Minibinder variants against NADPH-dependent 7-cyano-7-deazaguanine reductase

The target is NADPH-dependent 7-cyano-7-deazaguanine reductase from Prochlorococcus marinus.

Target sequence: MTISEKSNESELYGERFISDAEIVCFPNPSPNRTYEISIELPEFTCQCPFSGYPDFAIIRLLYQPGEKVLELKSMKLYVNSFRNRKISHEEVANKMLDDFVAAANPSWMQLEADFNPRGNVHTVVRVSHGLKNNC

Starting binder: GMRVIITYNAVSEKDLEEVKNIVLAYYEQQVAGGDFTEENKEEFVEITPAEDPEGGDEPYYRLVIEYIQN

Backbone model:
């Protein structure tokens, strides 16, 4: 059934590059130690679900890895895939956390979305998963 | 640009060079096809004294490795 597969490949390929980039992980190089990885992505963009205007944020991800660590290029592509998506501040922070947790299965992870102020409102959404170990 | 910080709060003196080298080598491997290149990468390593996590007198260090994409 070539027509269905052909259509699916075209749609999935475009969506994977723009809206649904796949998060890749590598084996943890220090699996017997507890340590923290902090990643800051200062140029996050999504769209206000109400107005359609762009929202800008700094994404700060902090985690203690389990068996896997996030591959940086795929992470950046995944985060950038929200550029044209209408999604609320709270929704996108929780979705990104859930997706990173599903991919990396960390022992602990915190995501902070620090949105640029709009109309005298500065929103910071901080969400977490798991239990942080003392390092 | 992207900023990545890796922190070990207590590494024994005897393990310090090994742990540092594992992280540096892994990061070179991980970013080979990514945004971090020799041309746009800055790398910083900070090593400062830390307390023995078992309460003894052995020398321990906090190891922080930071990568910044210009």
């Amino acid at each position: 059934m070539t027509i269905s597969e052909k259509s699916n490949e075209s749609e999935l390929y475009g969506e994977r590059f723009i809206s649904d980039a796949e998060i890749v992980c590598f084996p943890n190089p220090s699996p017997n130690r507890t340590y923290e990885i902090s990643i800051e992505l200062p140029e996050f963009t999504c769209q206000c679900p109400f107005s359609g205007y762009p929202d800008f944020a700094i994404i700060r991800l902090l985690y203690q890895p389990g068996e896997k660590v996030l591959e940086l290029k795929s992470m950046k592509l995944y985060v950038n895939s929200f550029r044209n998506r209408k999604i609320s501040h709270e929704e996108v922070a929780n979705k990104m956390l859930d997706d990173f947790v599903a991919a990396a299965n960390p022992s602990w992870m915190q995501l902070e979305a620090d949105f640029n102020p709009r109309g005298n409102v500065h929103t910071v959404v901080r969400v977490s998963h798991g239990l942080k170990n003392n390092c | 640009g992207m900023r990545v910080i890796i922190t070990y709060n207590a590494v024994s003196e005897k393990d310090l060079e090994e742990v540092k080298n594992i992280v540096l080598a892994y990061y070179e491997q991980q970013v080979a096809g990514g945004d971090f290149t020799e041309e746009n990468k800055e790398e910083f390593v900070e090593i400062t004294p830390a307390e023995d996590p078992e309460g003894g007198d052995e020398p321990y260090y906090r190891l922080v490795i930071e990568y910044i994409q210009n």

All structures and outcomes here come from computed models of the complex, and none is measured.

1. Q: How does D15E, in the binder's first helix, compare with the starting design? A: It ranks worse. Both aspartate and glutamate form a salt bridge with target R33, so keeping the charge is not enough. Elsewhere, binder M2 loses its packing on target K76 while other contacts appear, leaving no clear cause. The starting sequence remains the working design.

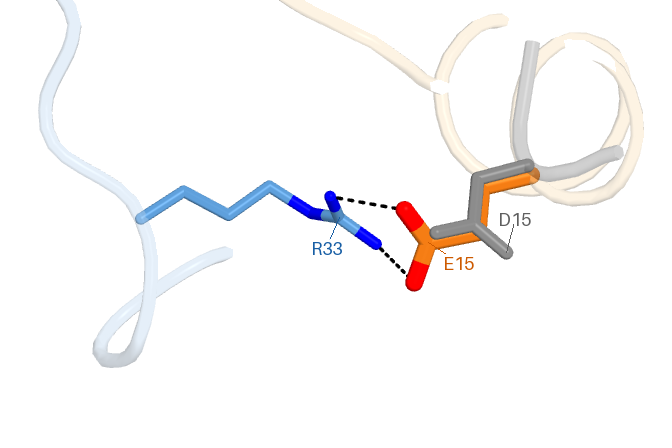
D15E beside target R33, with the old side chain in gray, the new one in orange and the target in blue. The close-ups each come from a single predicted structure, whose polar contacts are dashed; only those that persist from model to model count as bonds in the text.

2. Q: What happens when the binder takes T7R in its first strand and G1Y, A10Q and F36V in its loops? A: The candidate underperforms in silico. Binder Y1 now rests against target P42, R7 adds a salt bridge to its backbone hydrogen bond with target E36, and Q10 grazes target C135. The smaller V36 gives up the contact that F36 makes with target L72. That loss may outweigh the additions, but no mutation is tested alone.

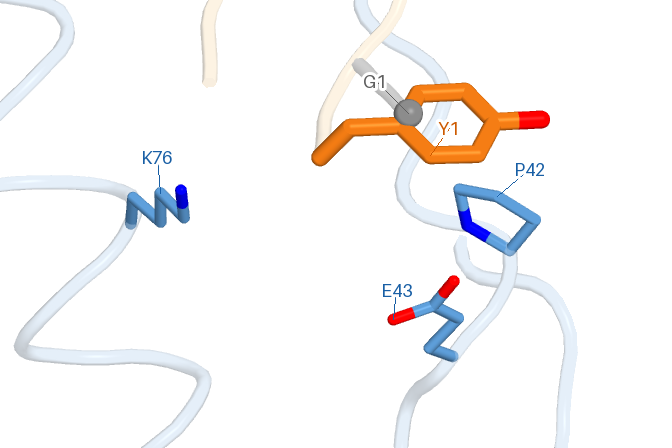
G1Y with target P42, E43 and K76.

3. Q: How do M2H and Y8W in the first strand fare together with I22H in the first helix and G33D in a loop? A: The predicted loss is large. In the working design, binder M2 nestles among target I39, L41, L72 and K76, binder Y8 lies against target S30, R33 and Y35, and binder I22 meets target P29. The candidate cannot be placed reliably, so its contacts are unknown. Polar histidines plausibly suit these largely nonpolar sites poorly, though any of the mutations could contribute.

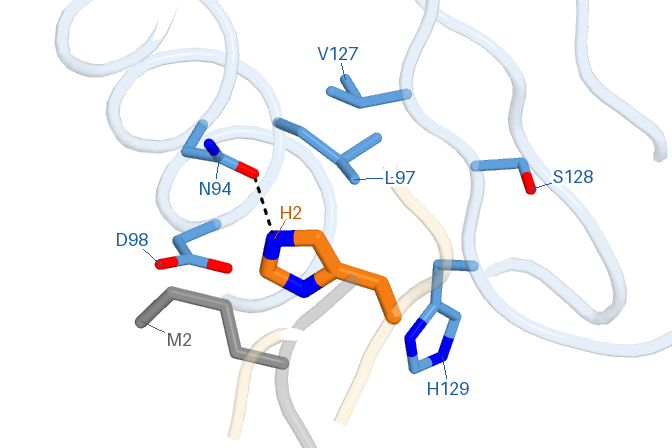
M2H, with the old binder laid onto the new pose, near target N94, L97, D98 and V127 to H129.

4. Q: What does I5Y do in the first strand? A: It probably ranks worse. Either residue makes a backbone hydrogen bond with target S38, and tyrosine adds side-chain packing there. The extra contact brings no evident benefit, and the contacts do not explain the likely decline.

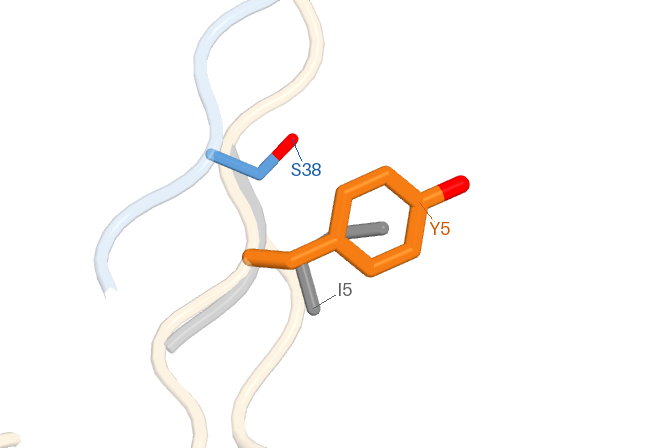
I5Y next to target S38.

5. Q: What follows from adding a methyl group to a binder loop with G34A? A: The modelled interface probably deteriorates. Glycine only brushes target K73, and alanine has no lasting target contact. Binder M2 also loses target K76. Any cost may be indirect, since glycine allows backbone shapes that other residues resist.

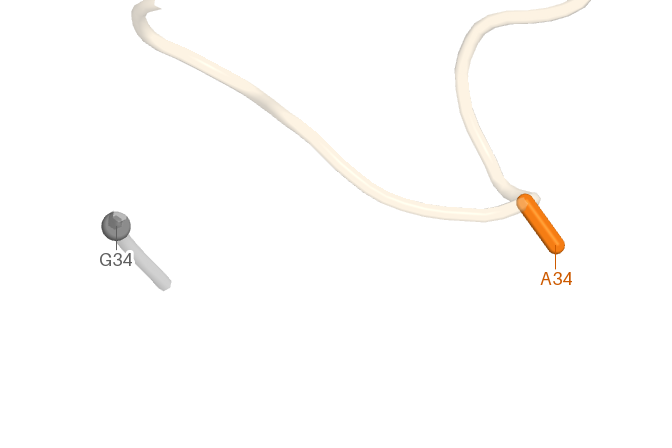
G34A, with the old binder laid onto the new pose.

6. Q: And what of a small polar residue there, G34S? A: This candidate ranks far worse. Serine gives up glycine's faint contact with target K73. Although new contacts form elsewhere, binder V4 separates from target I39 and binder I22 from target P29. Such scattered changes suggest that the loop influences how the whole binder sits.

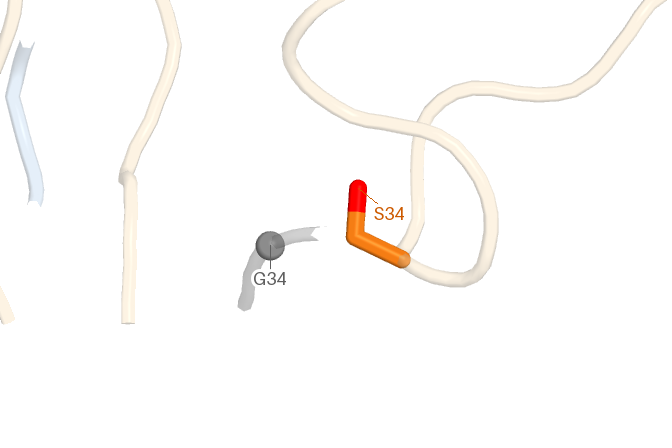
G34S, with the old binder superimposed on the new pose.

7. Q: How does the working design respond to Q30L in the first helix? A: It suffers a large predicted loss. Binder Q30 lies against target F26 and E71 and hydrogen-bonds to the backbone of target L70. With leucine, the binder has no dependable placement. Leucine is shorter, branches earlier and lacks the amide, so it may fit this site poorly.

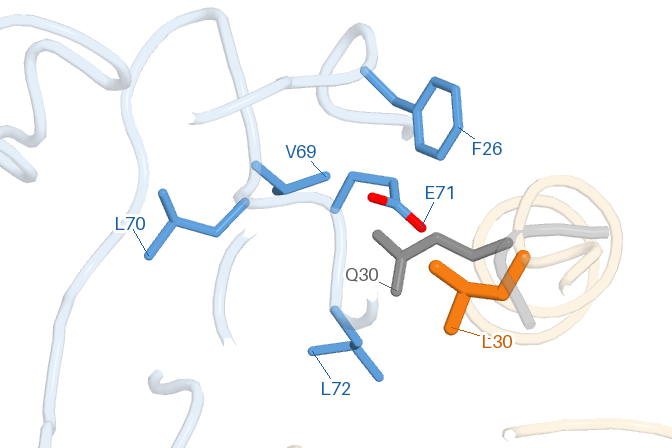
Q30L with target F26 and V69 to L72.

8. Q: What comes of Y8F in the first strand, N9P and S12P in the following loop, and I22T in the first helix? A: The modelled interface improves. Binder F8 loses tyrosine's hydrogen bond to target S30 but keeps the ring against target S30, R33 and Y35. Binder P9 turns a glancing contact with target C135 into packing, P12 just reaches target R33, and T22 still meets target P29. The prolines may help by stiffening the loop, though the credit cannot be divided. All four mutations enter the working design.

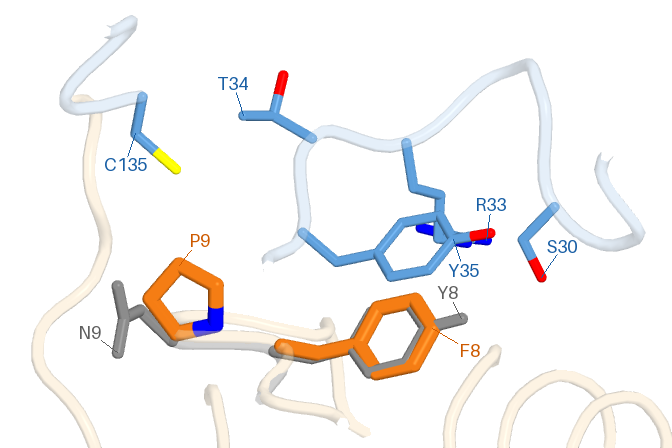
Y8F and N9P with target S30, R33, T34, Y35 and C135.

9. Q: What is the effect of placing a charge in the first strand with F8E? A: The candidate underperforms badly in silico. Glutamate keeps contact with target Y35 but loses target S30 and R33, and forms no salt bridge with that arginine. Binder D15 also stops packing against target R33. This patch appears to prefer a broad aromatic face to a complementary charge.

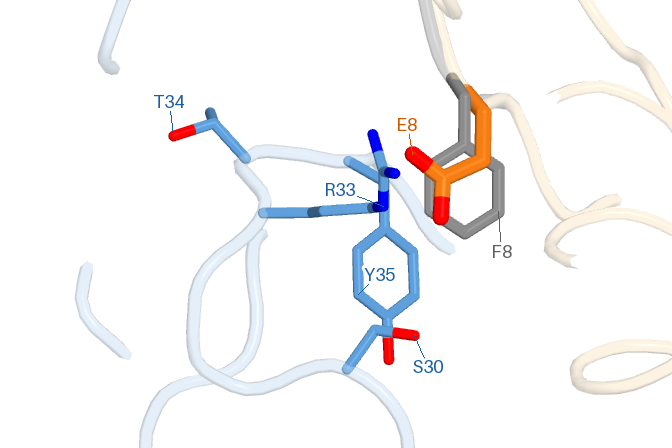
F8E with target S30, R33, T34 and Y35.

10. Q: Where does Q30E, an amide-to-acid exchange in the first helix, rank? A: It ranks worse. In the current working design, binder Q30 contacts target F26 and hydrogen-bonds to the backbone of target L72. Glutamate retains a bond to that backbone but leaves target F26 and brings its negative charge close to target E71. Repulsion is a likely cause.

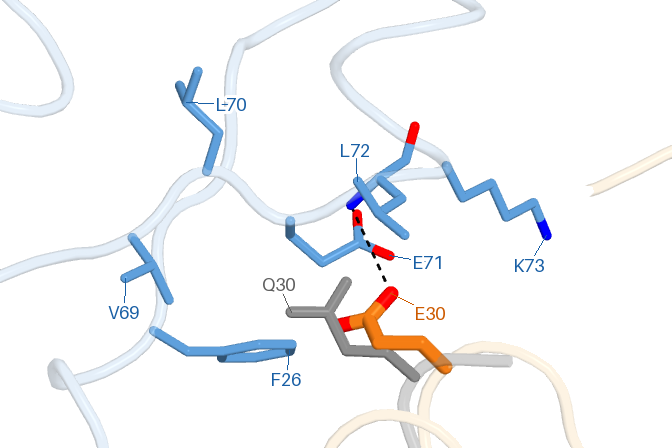
Q30E with target F26 and V69 to K73.

11. Q: How do G1V at the amino terminus, R3K in the first strand, and Y27F and Q30V in the first helix perform together? A: They give a predicted loss. Binder V1 stays marginal, and K3 preserves the backbone bond to target E40. Binder F27 only skims target L72, where tyrosine packs, while V30 touches target F26 and L72 without glutamine's hydrogen bond. The helix mutations look the likelier cause, but neither is isolated.

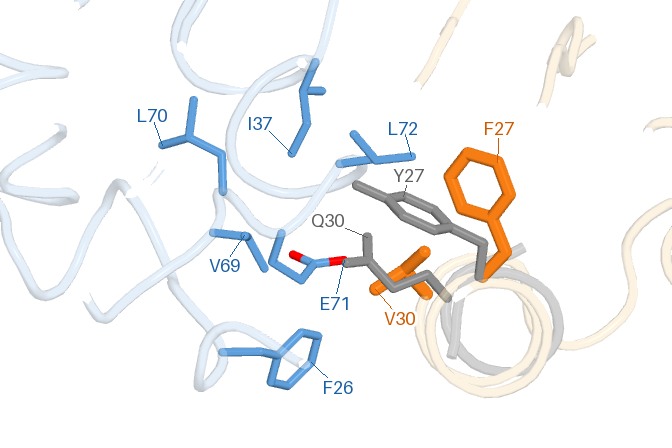
Q30V and Y27F with target F26, I37 and V69 to L72.

12. Q: What about G1M at the terminus, F8L in the first strand, and D15Q and Q30A in the first helix? A: The modelled interface deteriorates sharply. Binder L8 holds only target Y35, Q15 trades the salt bridge with target R33 for a hydrogen bond, and A30 scarcely reaches target F26 and E71. Binder M1 adds little. Contacts from binder V19 to target R33 and binder T22 to target P29 also vanish, so several weakened sites probably share the blame.

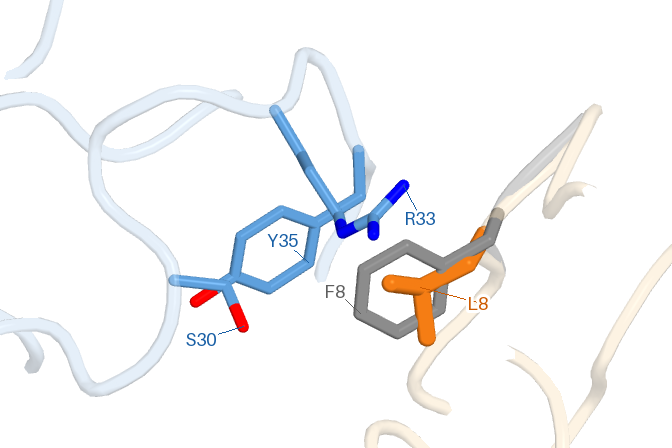
F8L with target S30, R33 and Y35.

13. Q: How does Q30M in the first helix compare? A: It ranks about level, and the working design keeps Q30. Methionine loses the hydrogen bond to target L72 but lies against target F26 and E71, while binder D35 and F36 pick up contact with target L72. The bond thus seems replaceable when the side chain is long, flexible and uncharged, a description that separates glutamine and methionine from leucine and glutamate.

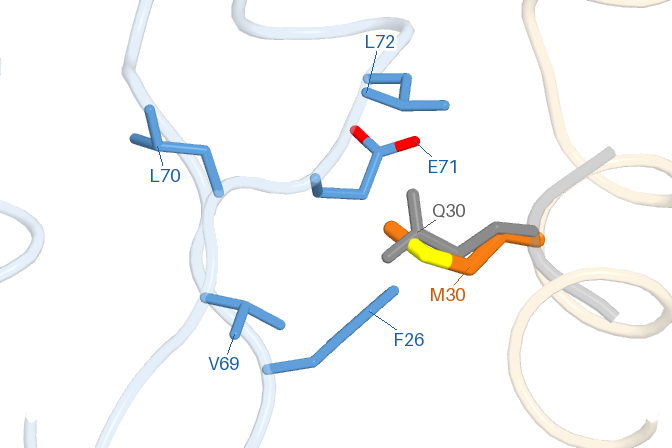
Q30M with target F26 and V69 to L72.

14. Q: What does an acidic loop residue, G34D, bring? A: It brings a predicted loss. Aspartate lacks even glycine's light touch on target K73, and binder M2 loses target K76. Alanine, serine and aspartate all fail to engage the target from here, which is consistent with a loop that depends on glycine's backbone freedom.

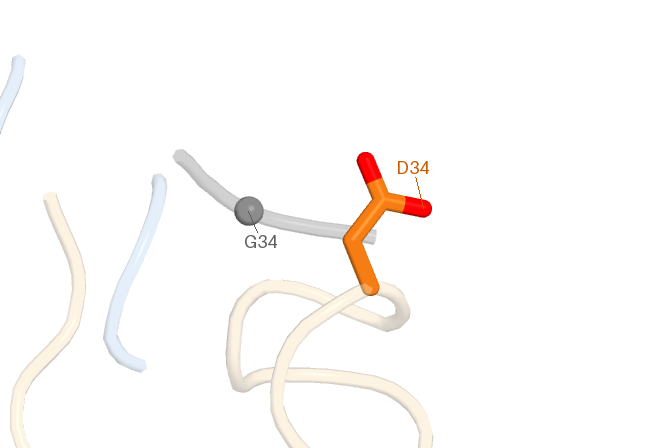
G34D, with the old binder laid onto the new pose.

15. Q: What happens when Y26F removes a hydroxyl from the binder's first helix? A: The candidate outperforms the working design in silico. Either ring sits against target F26, P29 and V69, so the contacts alone do not explain the gain. These neighbours are nonpolar, and phenylalanine may spare the cost of partly burying a hydroxyl among them. Y26F is carried forward.

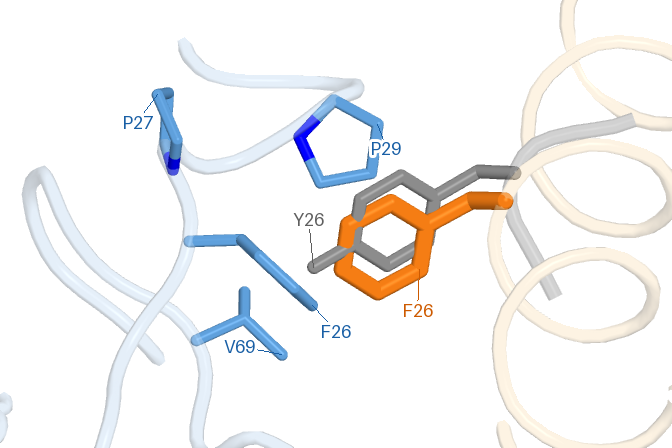
Binder Y26F with target F26, P27, P29 and V69.

16. Q: How does the binder fare with M2F in the first strand, F26L and Q30L in the first helix, and F36W in a loop? A: It ranks far worse. Binder F2 loses methionine's contact with target I39. Binder L26 keeps target P29 but loses target F26 and V69, and binder L30 lacks the hydrogen bond to target L72. Binder W36 gains packing on target L72. Q30L is a suspect, given its earlier result alone, but the other mutations may add to the damage.

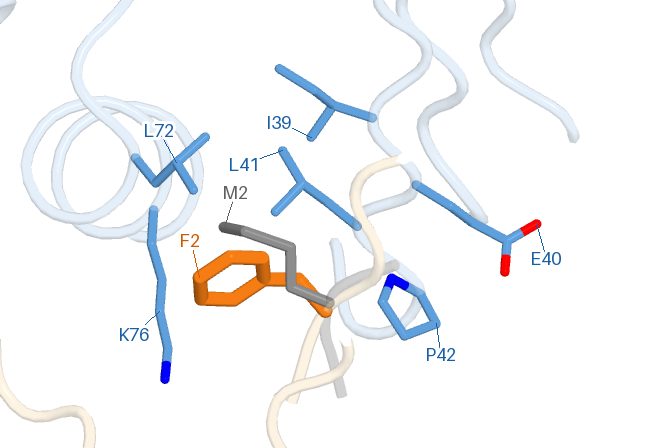
M2F with target I39 to P42, L72 and K76.

17. Q: What does K14S do in the first helix? A: The ranking is essentially unchanged. Neither lysine nor serine makes sustained contact with the target, which probably explains the indifference despite small shifts around target E71 and L72. The working design retains K14.

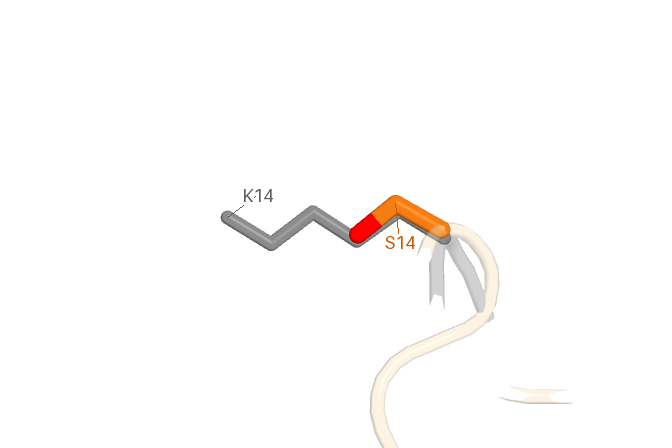
K14S in the binder.

18. Q: What is the result of the loop mutation F36W on its own? A: It yields a predicted gain. In this comparison, neither ring is in steady contact with the target. Elsewhere, binder Q30 gains packing on target L72, and binder Q69, in the third strand, forms a hydrogen bond with target K76. The larger ring may act indirectly by adjusting how the binder packs or sits. F36W joins the working design.

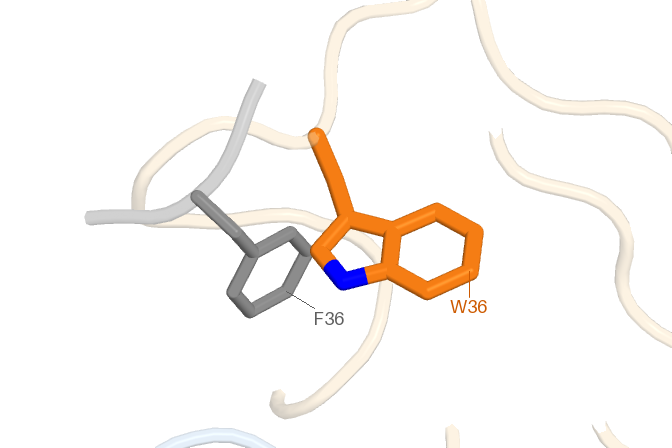
F36W, with the old binder superimposed on the new pose.

The best design overall carries Y8F, N9P, S12P, I22T, Y26F and F36W. It ranks far better than the start, and its interface is predicted with confidence.

Final sequence: GMRVIITFPAVPEKDLEEVKNTVLAFYEQQVAGGDWTEENKEEFVEITPAEDPEGGDEPYYRLVIEYIQN

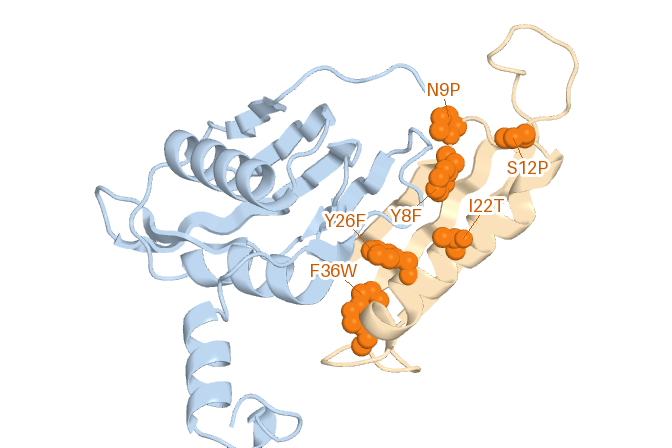
The final complex, with the target in pale blue, the binder in pale orange and side chains that differ from the start as orange spheres.

The predictions favor a binder whose first strand pairs with a target strand, through backbone hydrogen bonds from binder R3, I5 and T7 to target E40, S38 and E36. The intervening nonpolar side chains, binder M2, V4 and I6, cover target Y35, I37, I39, L41 and L72. Around target R33, the models favor phenylalanine at binder position 8, nonpolar packing from V19 and a salt bridge from aspartate at 15. Prolines at 9 and 12 and threonine at 22 are supported only as a group with Y8F.

Further along the binder's helix, the predictions favor phenylalanine at 26 against target F26, P29 and V69, and a long, neutral glutamine or methionine at 30. Binder Y27 rests on target L72, while binder D35 and Q69 give target K76 polar partners. Glycine at binder position 34 and tryptophan at 36 are preferred despite little direct contact. The models argue against replacing that glycine, lengthening the acid at 15, giving up the ring at 8, or placing leucine or a negative charge at 30, next to target E71.